The target is a bacterial thioesterase: MSCSGIMKIPEGYQLFEYVDPFEDLVGPLCFKETGTGDLIFAFEAGPRHANTSGKIHGGMLMTFADFALCLTAIHGLPGERCVTVSLNCEFTAPGEVGDFIQSTAKVVRRTRSLAFVRGEIMAEKRILLNYSAIVKRLPRTNAQRRDKLS

The starting minibinder: SKKLIRRVYDRIVDALYDAKRNAVDAIREAGGGKKTPEVERAEDEVDDANYATMLAVYRAYMRALQ

This is the structural model for those sequences.
């Protein structure tokens, strides 16, 4: 049996084209776009995500929230990036090893420099975490225009 | 083909970002280089319009790939 989860992506899901080293370390973190254009994020909880009590580490859920909120904020804006300024989390239930953990989020307000995002993390019908965040929007630079010459 | 569709999408995205940059520059010039509430509101309105257009183009691109 393969010990790597990196090559197994749930059906219908995909990786973001730029996976940072920390997300690669704890991942795979995945997303899919629904028929209405909304995003759903997911990861499979494994033993390496557990704390000493055998529940999924709160820090892992916060990492997953940060992945989901950032991609939600930049959705449809190729080359834009974001930096999380604040993340508030309410842990409402424990996650378990073996859970298929999902998140949805929405931008409740966007300004030129900020996006205000709200979302939740769930395992099936169990809400594990509610989050709210403020991200700083980082606009695309000329170096990120792959088809632009000089 | 999907490569052609992607190339058209990328060019439209570039044009939309260029249009936003040019509009913001014009607003700042009209405001005399000051970041007044009026200038900042106008810049936010340009960003909102650009985002709405960007998202509509992205969704058209996704439909074209199907």
């Amino acid at each position: 049996m393969s010990c790597s989860g990196i090559m197994k992506i749930p059906e219908g899901y995909q990786l973001f084209e730029y996976v940072d080293p920390f997300e690669d370390l704890v991942g795979p973190l995945c997303f899919k776009e629904t028929g209405t254009g909304d995003l759903i994020f997911a990861f499979e909880a494994g033993p390496r995500h557990a704390n000493t009590s055998g529940k999924i580490h709160g820090g892992m859920l916060m990492t997953f929230a940060d992945f989901a909120l950032c991609l939600t904020a930049i959705h449809g804006l190729p080359g834009e990036r974001c930096v999380t300024v604040s993340l508030n989390c309410e842990f409402t239930a424990p996650g378990e090893v073996g859970d298929f953990i999902q998140s949805t989020a929405k931008v409740v307000r966007r300004t030129r420099s900020l996006a205000f995002v709200r979302g939740e993390i769930m395992a099936e019908k169990r809400i594990l975490l509610n989050y709210s965040a403020i991200v700083k929007r980082l606009p695309r630079t000329n170096a990120q225009r792959r088809d632009k010459l000089s | 083909s999907k490569k052609l569709i992607r190339r058209v999408y990328d060019r439209i995205v570039d044009a939309l970002y260029d249009a936003k940059r040019n509009a913001v520059d014009a607003i700042r010039e009209a405001g005399g280089g000051k970041k007044t509430p009026e200038v900042e509101r106008a810049e936010d309105e340009v960003d909102d319009a650009n985002y709405a257009t960007m998202l509509a183009v992205y969704r058209a691109y996704m439909r074209a790939l199907q």

All structures and binding changes here are computed predictions, not measurements.

## Round 1: D10 and Y58

Does the binder bind better with D10->I and Y58->F?

No, predicted binding is far worse, with no reliable placement on the target. Binder D10 has no steady contact, while Y58 lies against target E33, H75 and G76 and hydrogen-bonds to E33. Losing that hydroxyl may matter, but neither swap is tested alone.

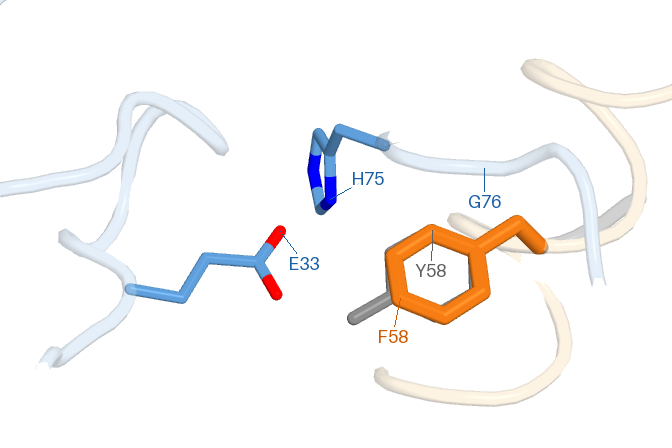
Y58->F overlaid on the parent pose, with the old side chain gray, the new one orange and target E33, H75 and G76 blue. The close-ups each come from a single predicted structure, whose polar contacts are dashed; the description keeps to bonds found in a majority of the models.

## Round 2: Y51 and R59

Before I order Y51->A with R59->V, do they hurt binding?

Yes, modelled binding suffers badly, and the pose becomes uncertain. Alanine cannot reproduce binder Y51's ring packing against target L77 and R110, or its hydrogen bond to R110. Binder R59 only grazes target T36 and G37, though its swap may contribute.

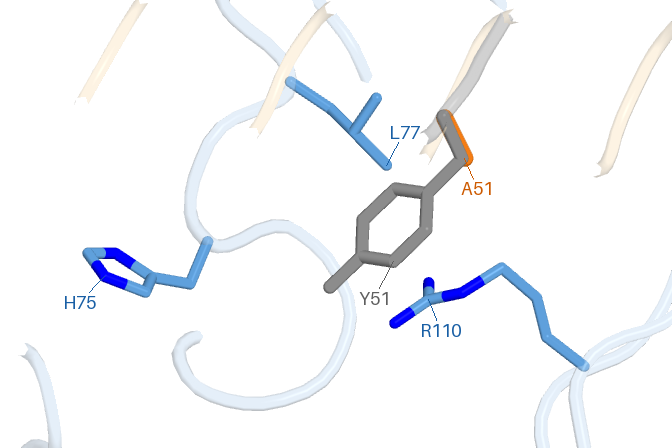
Y51->A overlaid on the parent pose, beside target H75, L77 and R110.

## Round 3: D14 and Y51

Could you tell me whether D14->K with Y51->M improves or spoils binding?

The pair severely spoils predicted binding, leaving no dependable pose. Binder D14 forms a salt bridge with target R140, which lysine would probably repel, and methionine lacks Y51's hydroxyl. Either could be responsible.

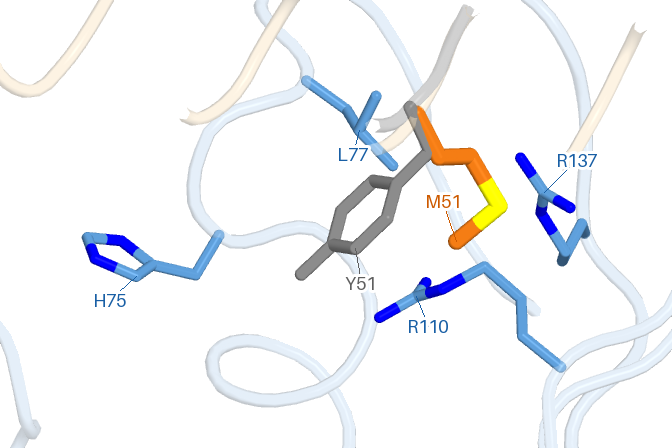
Y51->M overlaid on the parent pose, near target H75, L77, R110 and R137.

## Round 4: Y51

Can I order Y51->E without worrying about losing binding?

No, binding is expected to drop steeply, and no clear pose emerges. Despite the target's nearby arginines, a carboxylate may be poorly suited to replace a ring resting on its hydrophobic L77.

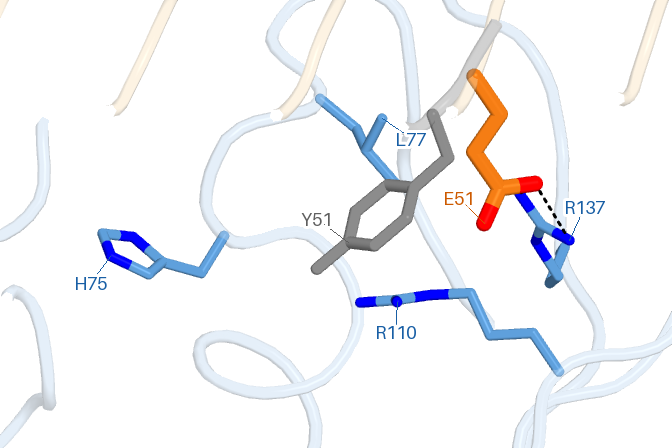
Y51->E with target H75, L77, R110 and R137.

## Round 5: R21 and M54

Is binding better with R21->D and M54->V?

Yes, it is predicted to be better, and both swaps enter the parent sequence. Binder R21 has no steady partner, whereas D21, in a shifted pose, hydrogen-bonds to target T141 and the backbone of N142 and A143. Binder V54 keeps methionine's contact with target L77. Aspartate suits the exposed backbone amides at the start of a helix, a plausible explanation, although the two swaps are not separated.

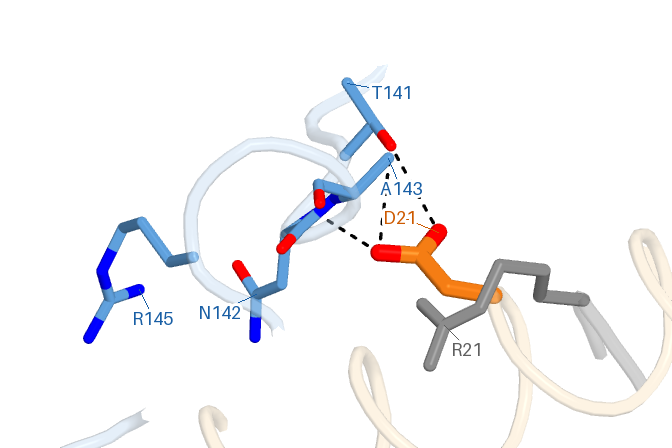
R21->D with target T141, N142, A143 and R145.

## Round 6: E43

Before E43->L goes on the order sheet, does it hurt binding?

No, it actually helps in the prediction, and L43 joins the parent sequence. Binder E43 rests against target R112, and leucine does too, perhaps matching the arginine's hydrocarbon stem better. Elsewhere, binder Y17 gains a hydrogen bond to target E80, while those to target N142 from binder D14 and D18 disappear.

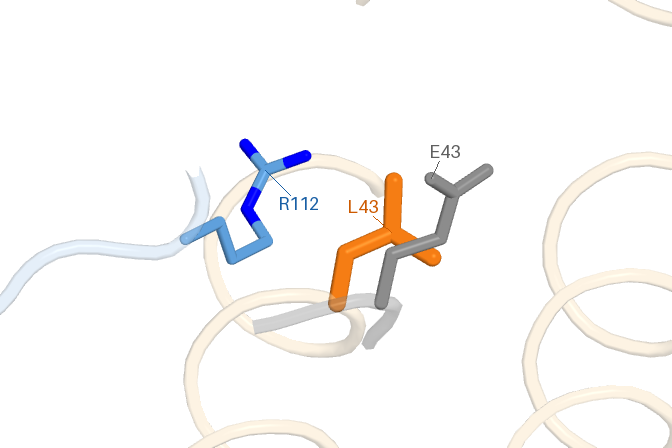
E43->L beside target R112.

## Round 7: D10

Would you expect D10->E to improve or spoil binding?

It seems to do neither in the model, so the parent sequence stays. Neither acid makes a lasting contact with the target.

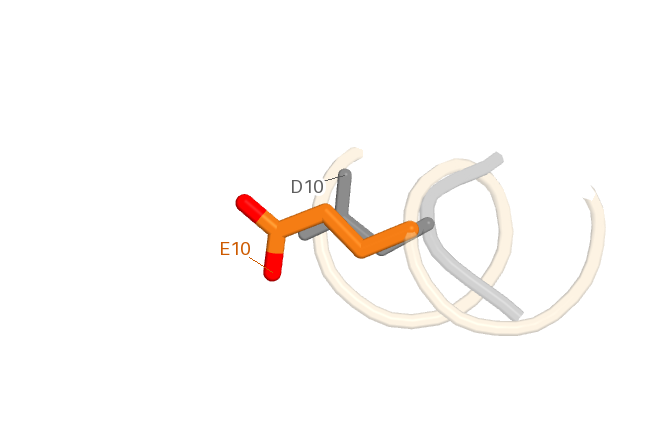
D10->E, with no target residue close enough to draw.

## Round 8: D14 and D47

Can I safely order D14->Q with D47->H?

No, predicted binding falls sharply, and the binder cannot be placed reliably. In the parent, D14 pairs with target R140, while D47 pairs with target R137 and leans on R112. Removing both negative charges probably costs both salt bridges.

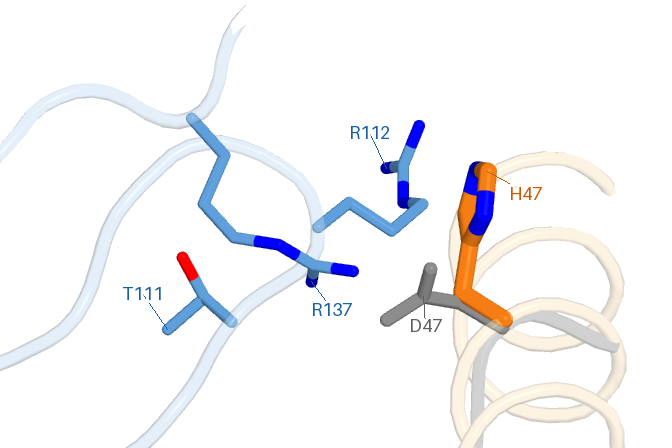
D47->H overlaid on the parent pose, near target T111, R112 and R137.

## Round 9: Y51

Does the binder hold the target better with Y51->V?

Yes, predicted binding is far better, and V51 is carried into the parent sequence. Tyrosine touches target L77 and R110, valine only R110. Binder D14 and D18 regain their hydrogen bonds to target N142, while binder Y17 leaves target E80. A compact, branched, nonpolar side chain may let the helices settle more favorably without bringing in a charge as glutamate does.

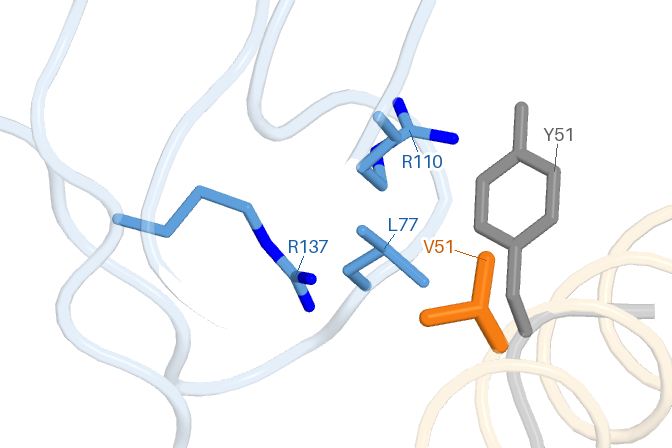
Y51->V with target L77, R110 and R137.

## Round 10: Y17

Before I order Y17->D, will binding suffer?

Yes, heavily, according to the model. Binder Y17 lies against target R140, but aspartate finds no steady partner. The pose shifts and binder D14 loses its salt bridge to R140, suggesting that the tyrosine helps position that arginine.

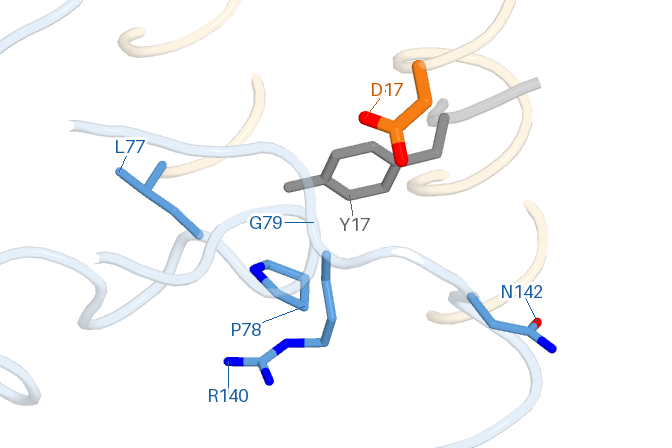
Y17->D with target L77, P78, G79, R140 and N142.

## Round 11: D44 and V54

Could you say whether D44->W with V54->W helps or harms binding?

The pair greatly harms computed binding, and no trustworthy pose remains. Binder D44's salt bridge to target R112 is given up, and tryptophan may be too bulky where binder V54 meets target L77. Their separate costs are unknown.

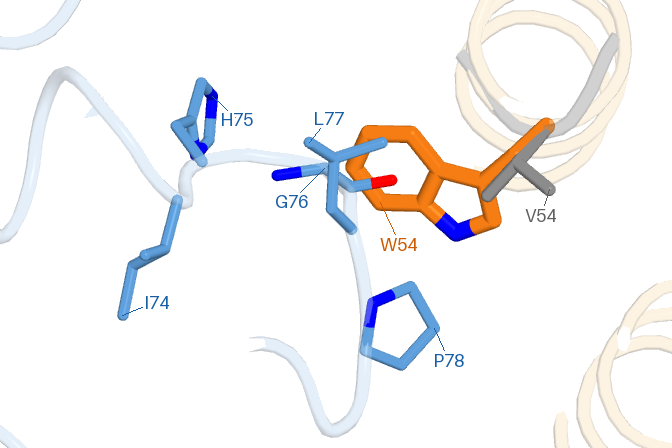
V54->W overlaid on the parent pose, beside target I74 through P78.

## Round 12: K20

Can I order K20->T without risking binding?

No, predicted binding drops a long way. Binder K20 only brushes target P139 and R140, and threonine has no steady contact, so local contacts explain little. The effect may be indirect, since binder D18 loses a salt bridge to target R146 and binder D21 loses its packing on target T141.

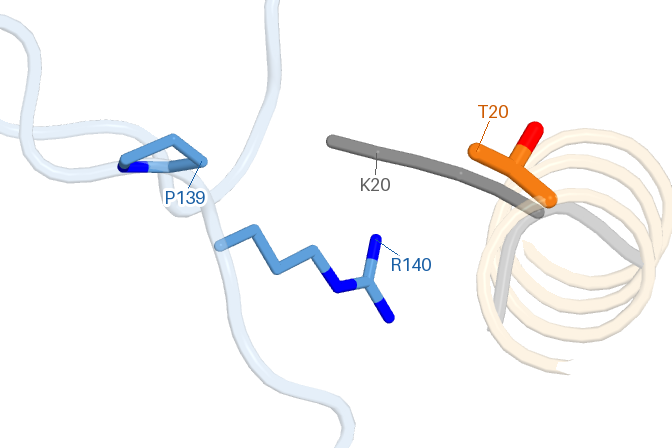
K20->T near target P139 and R140.

## Round 13: L55 and Y58

Does binding improve with L55->A and Y58->R?

No, it is modelled as far worse. Alanine loses binder L55's contact with target G76 and L77. Binder R58 trades tyrosine's hydrogen bond to target E33 for a salt bridge and still touches G76, but no longer packs against E33 or H75. The charge pair apparently cannot repay the lost packing.

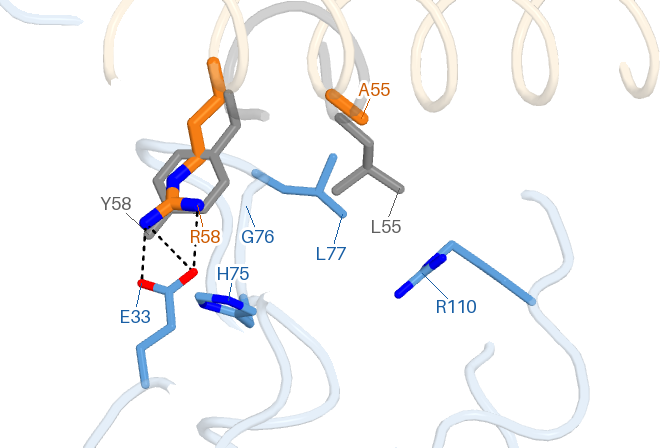
Y58->R and L55->A with target E33, H75, G76, L77 and R110.

## Round 14: E40

Before I add E40->D to the order, does it weaken binding?

No, it is predicted to be essentially neutral, and the parent sequence keeps E40. Both acids form a salt bridge with target R112, so length seems to matter little here.

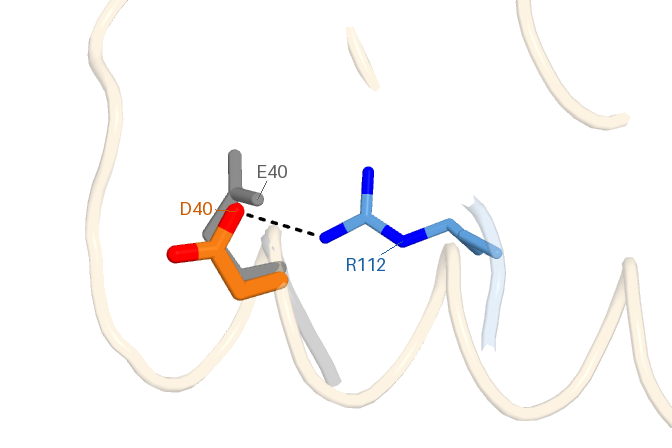
E40->D beside target R112.

## Round 15: D48

Does D48->E tend to improve or spoil binding?

Neither, by the prediction, and the parent sequence is unchanged. Binder D48 only skims target R110, and the longer glutamate establishes no steady contact.

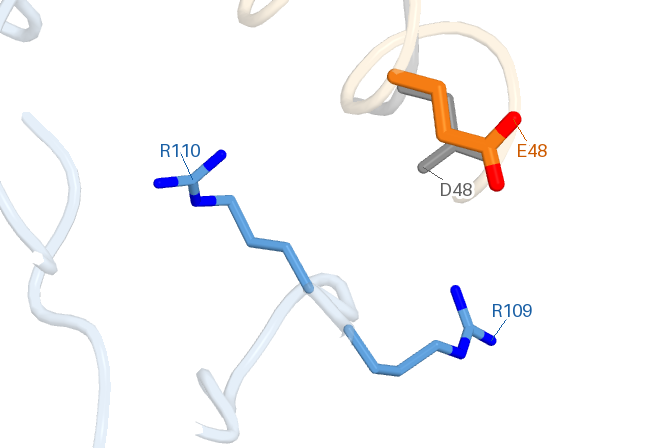
D48->E near target R109 and R110.

## Round 16: D21 and V51

Can I order D21->Y with V51->M and count on keeping binding?

No, expected binding is far weaker. Tyrosine gives up binder D21's hydrogen bonds to the backbone of target N142 and A143 and hardly reaches P139. Binder M51 keeps valine's contact with target R110 and adds L77, yet target R140 loses its contacts with binder D14 and Y17. Either swap could drive the loss.

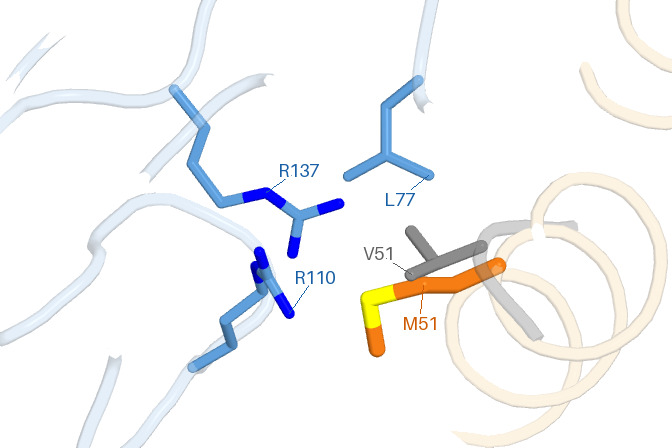
V51->M with target L77, R110 and R137.

## Round 17: D14 and L55

Is the target bound better with D14->Y and L55->I?

No, far worse in the model. Binder D14 forms salt bridges with target R140 and R145 and hydrogen-bonds to N142, and tyrosine keeps none of this. Binder I55 meets target G76 and L77 as leucine does, making position 14 the likelier, though unproven, cause.

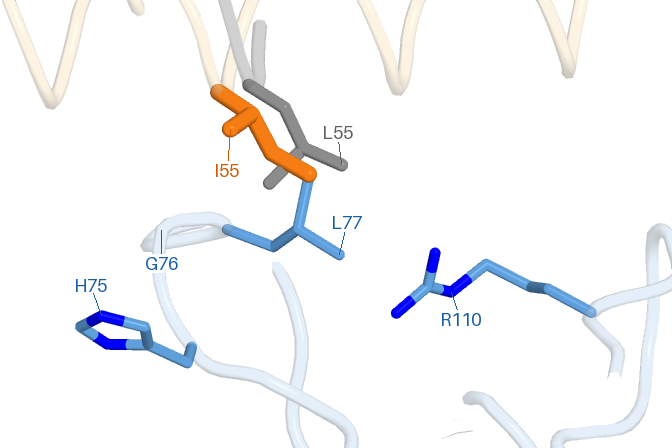
L55->I with target H75, G76, L77 and R110.

## Round 18: Y17

Before I put Y17->F on the order sheet, does it hurt binding?

Yes, predicted binding suffers greatly. Phenylalanine leaves target R140 and only grazes P78, the pose shifts, and binder D14 loses its salt bridge to R140. The hydroxyl seems important, although the parent's contacts show no hydrogen bond to explain why.

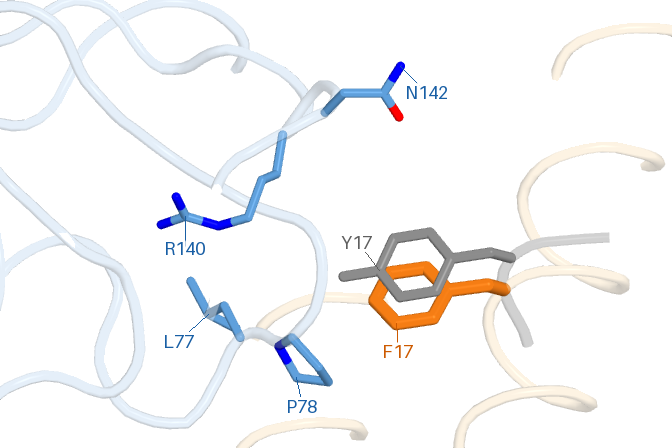
Y17->F with target L77, P78, R140 and N142.

## Round 19: D14 and L43

Could you let me know whether D14->P with L43->V improves or spoils binding?

The pair badly spoils modelled binding. Binder V43 still touches target R112, but proline loses aspartate's links to target R140, N142 and R145 and may also distort the binder's first helix. Neither swap is isolated.

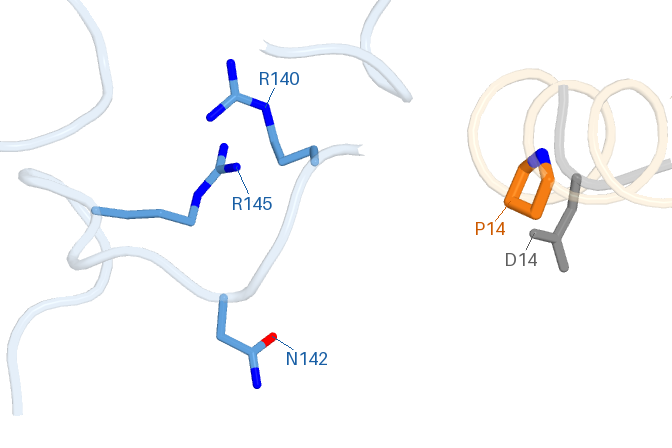
D14->P with target R140, N142 and R145.

## What this target wants

The best design carries R21->D, E43->L, Y51->V and M54->V, and is predicted to bind far better than the start: SKKLIRRVYDRIVDALYDAKDNAVDAIREAGGGKKTPEVERALDEVDDANVATVLAVYRAYMRALQ

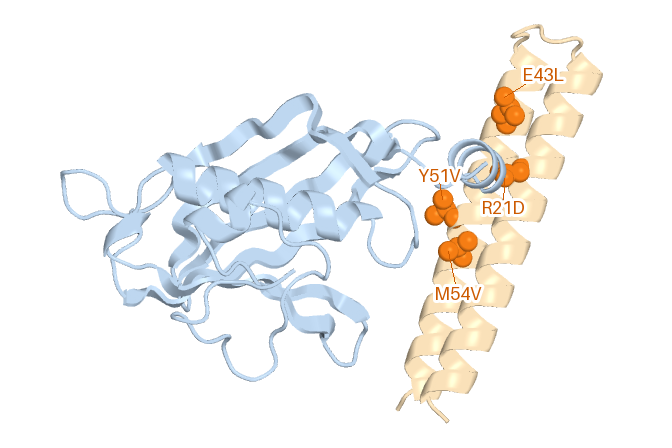
The final complex, with the target pale blue, the binder pale orange and side chains that differ from the start as orange spheres.

On the binder's first helix, the predictions favor aspartates at 14, 18 and 21, facing the target's arginine-rich stretch from R140 to R146. They also favor keeping binder Y17 against target R140, and binder K20 despite its slight contact.

On the second helix, they favor acids at 40, 44 and 47 for target R112 and R137, leucine at 43 along target R112, and valine at 51 against target R110. Binder V54, L55 and Y58 cover the target's H75 to L77 loop, with Y58 also bonding to target E33. Binder positions 10, 40 and 48 accept either acid.

The predictions argue against glutamate at binder position 51, aspartate or even phenylalanine at 17, and threonine at 20. Less certainly, because those swaps come in pairs, they disfavor removing the acids at 14, 21, 44 and 47, crowding 54, or thinning the packing at 55 and 58.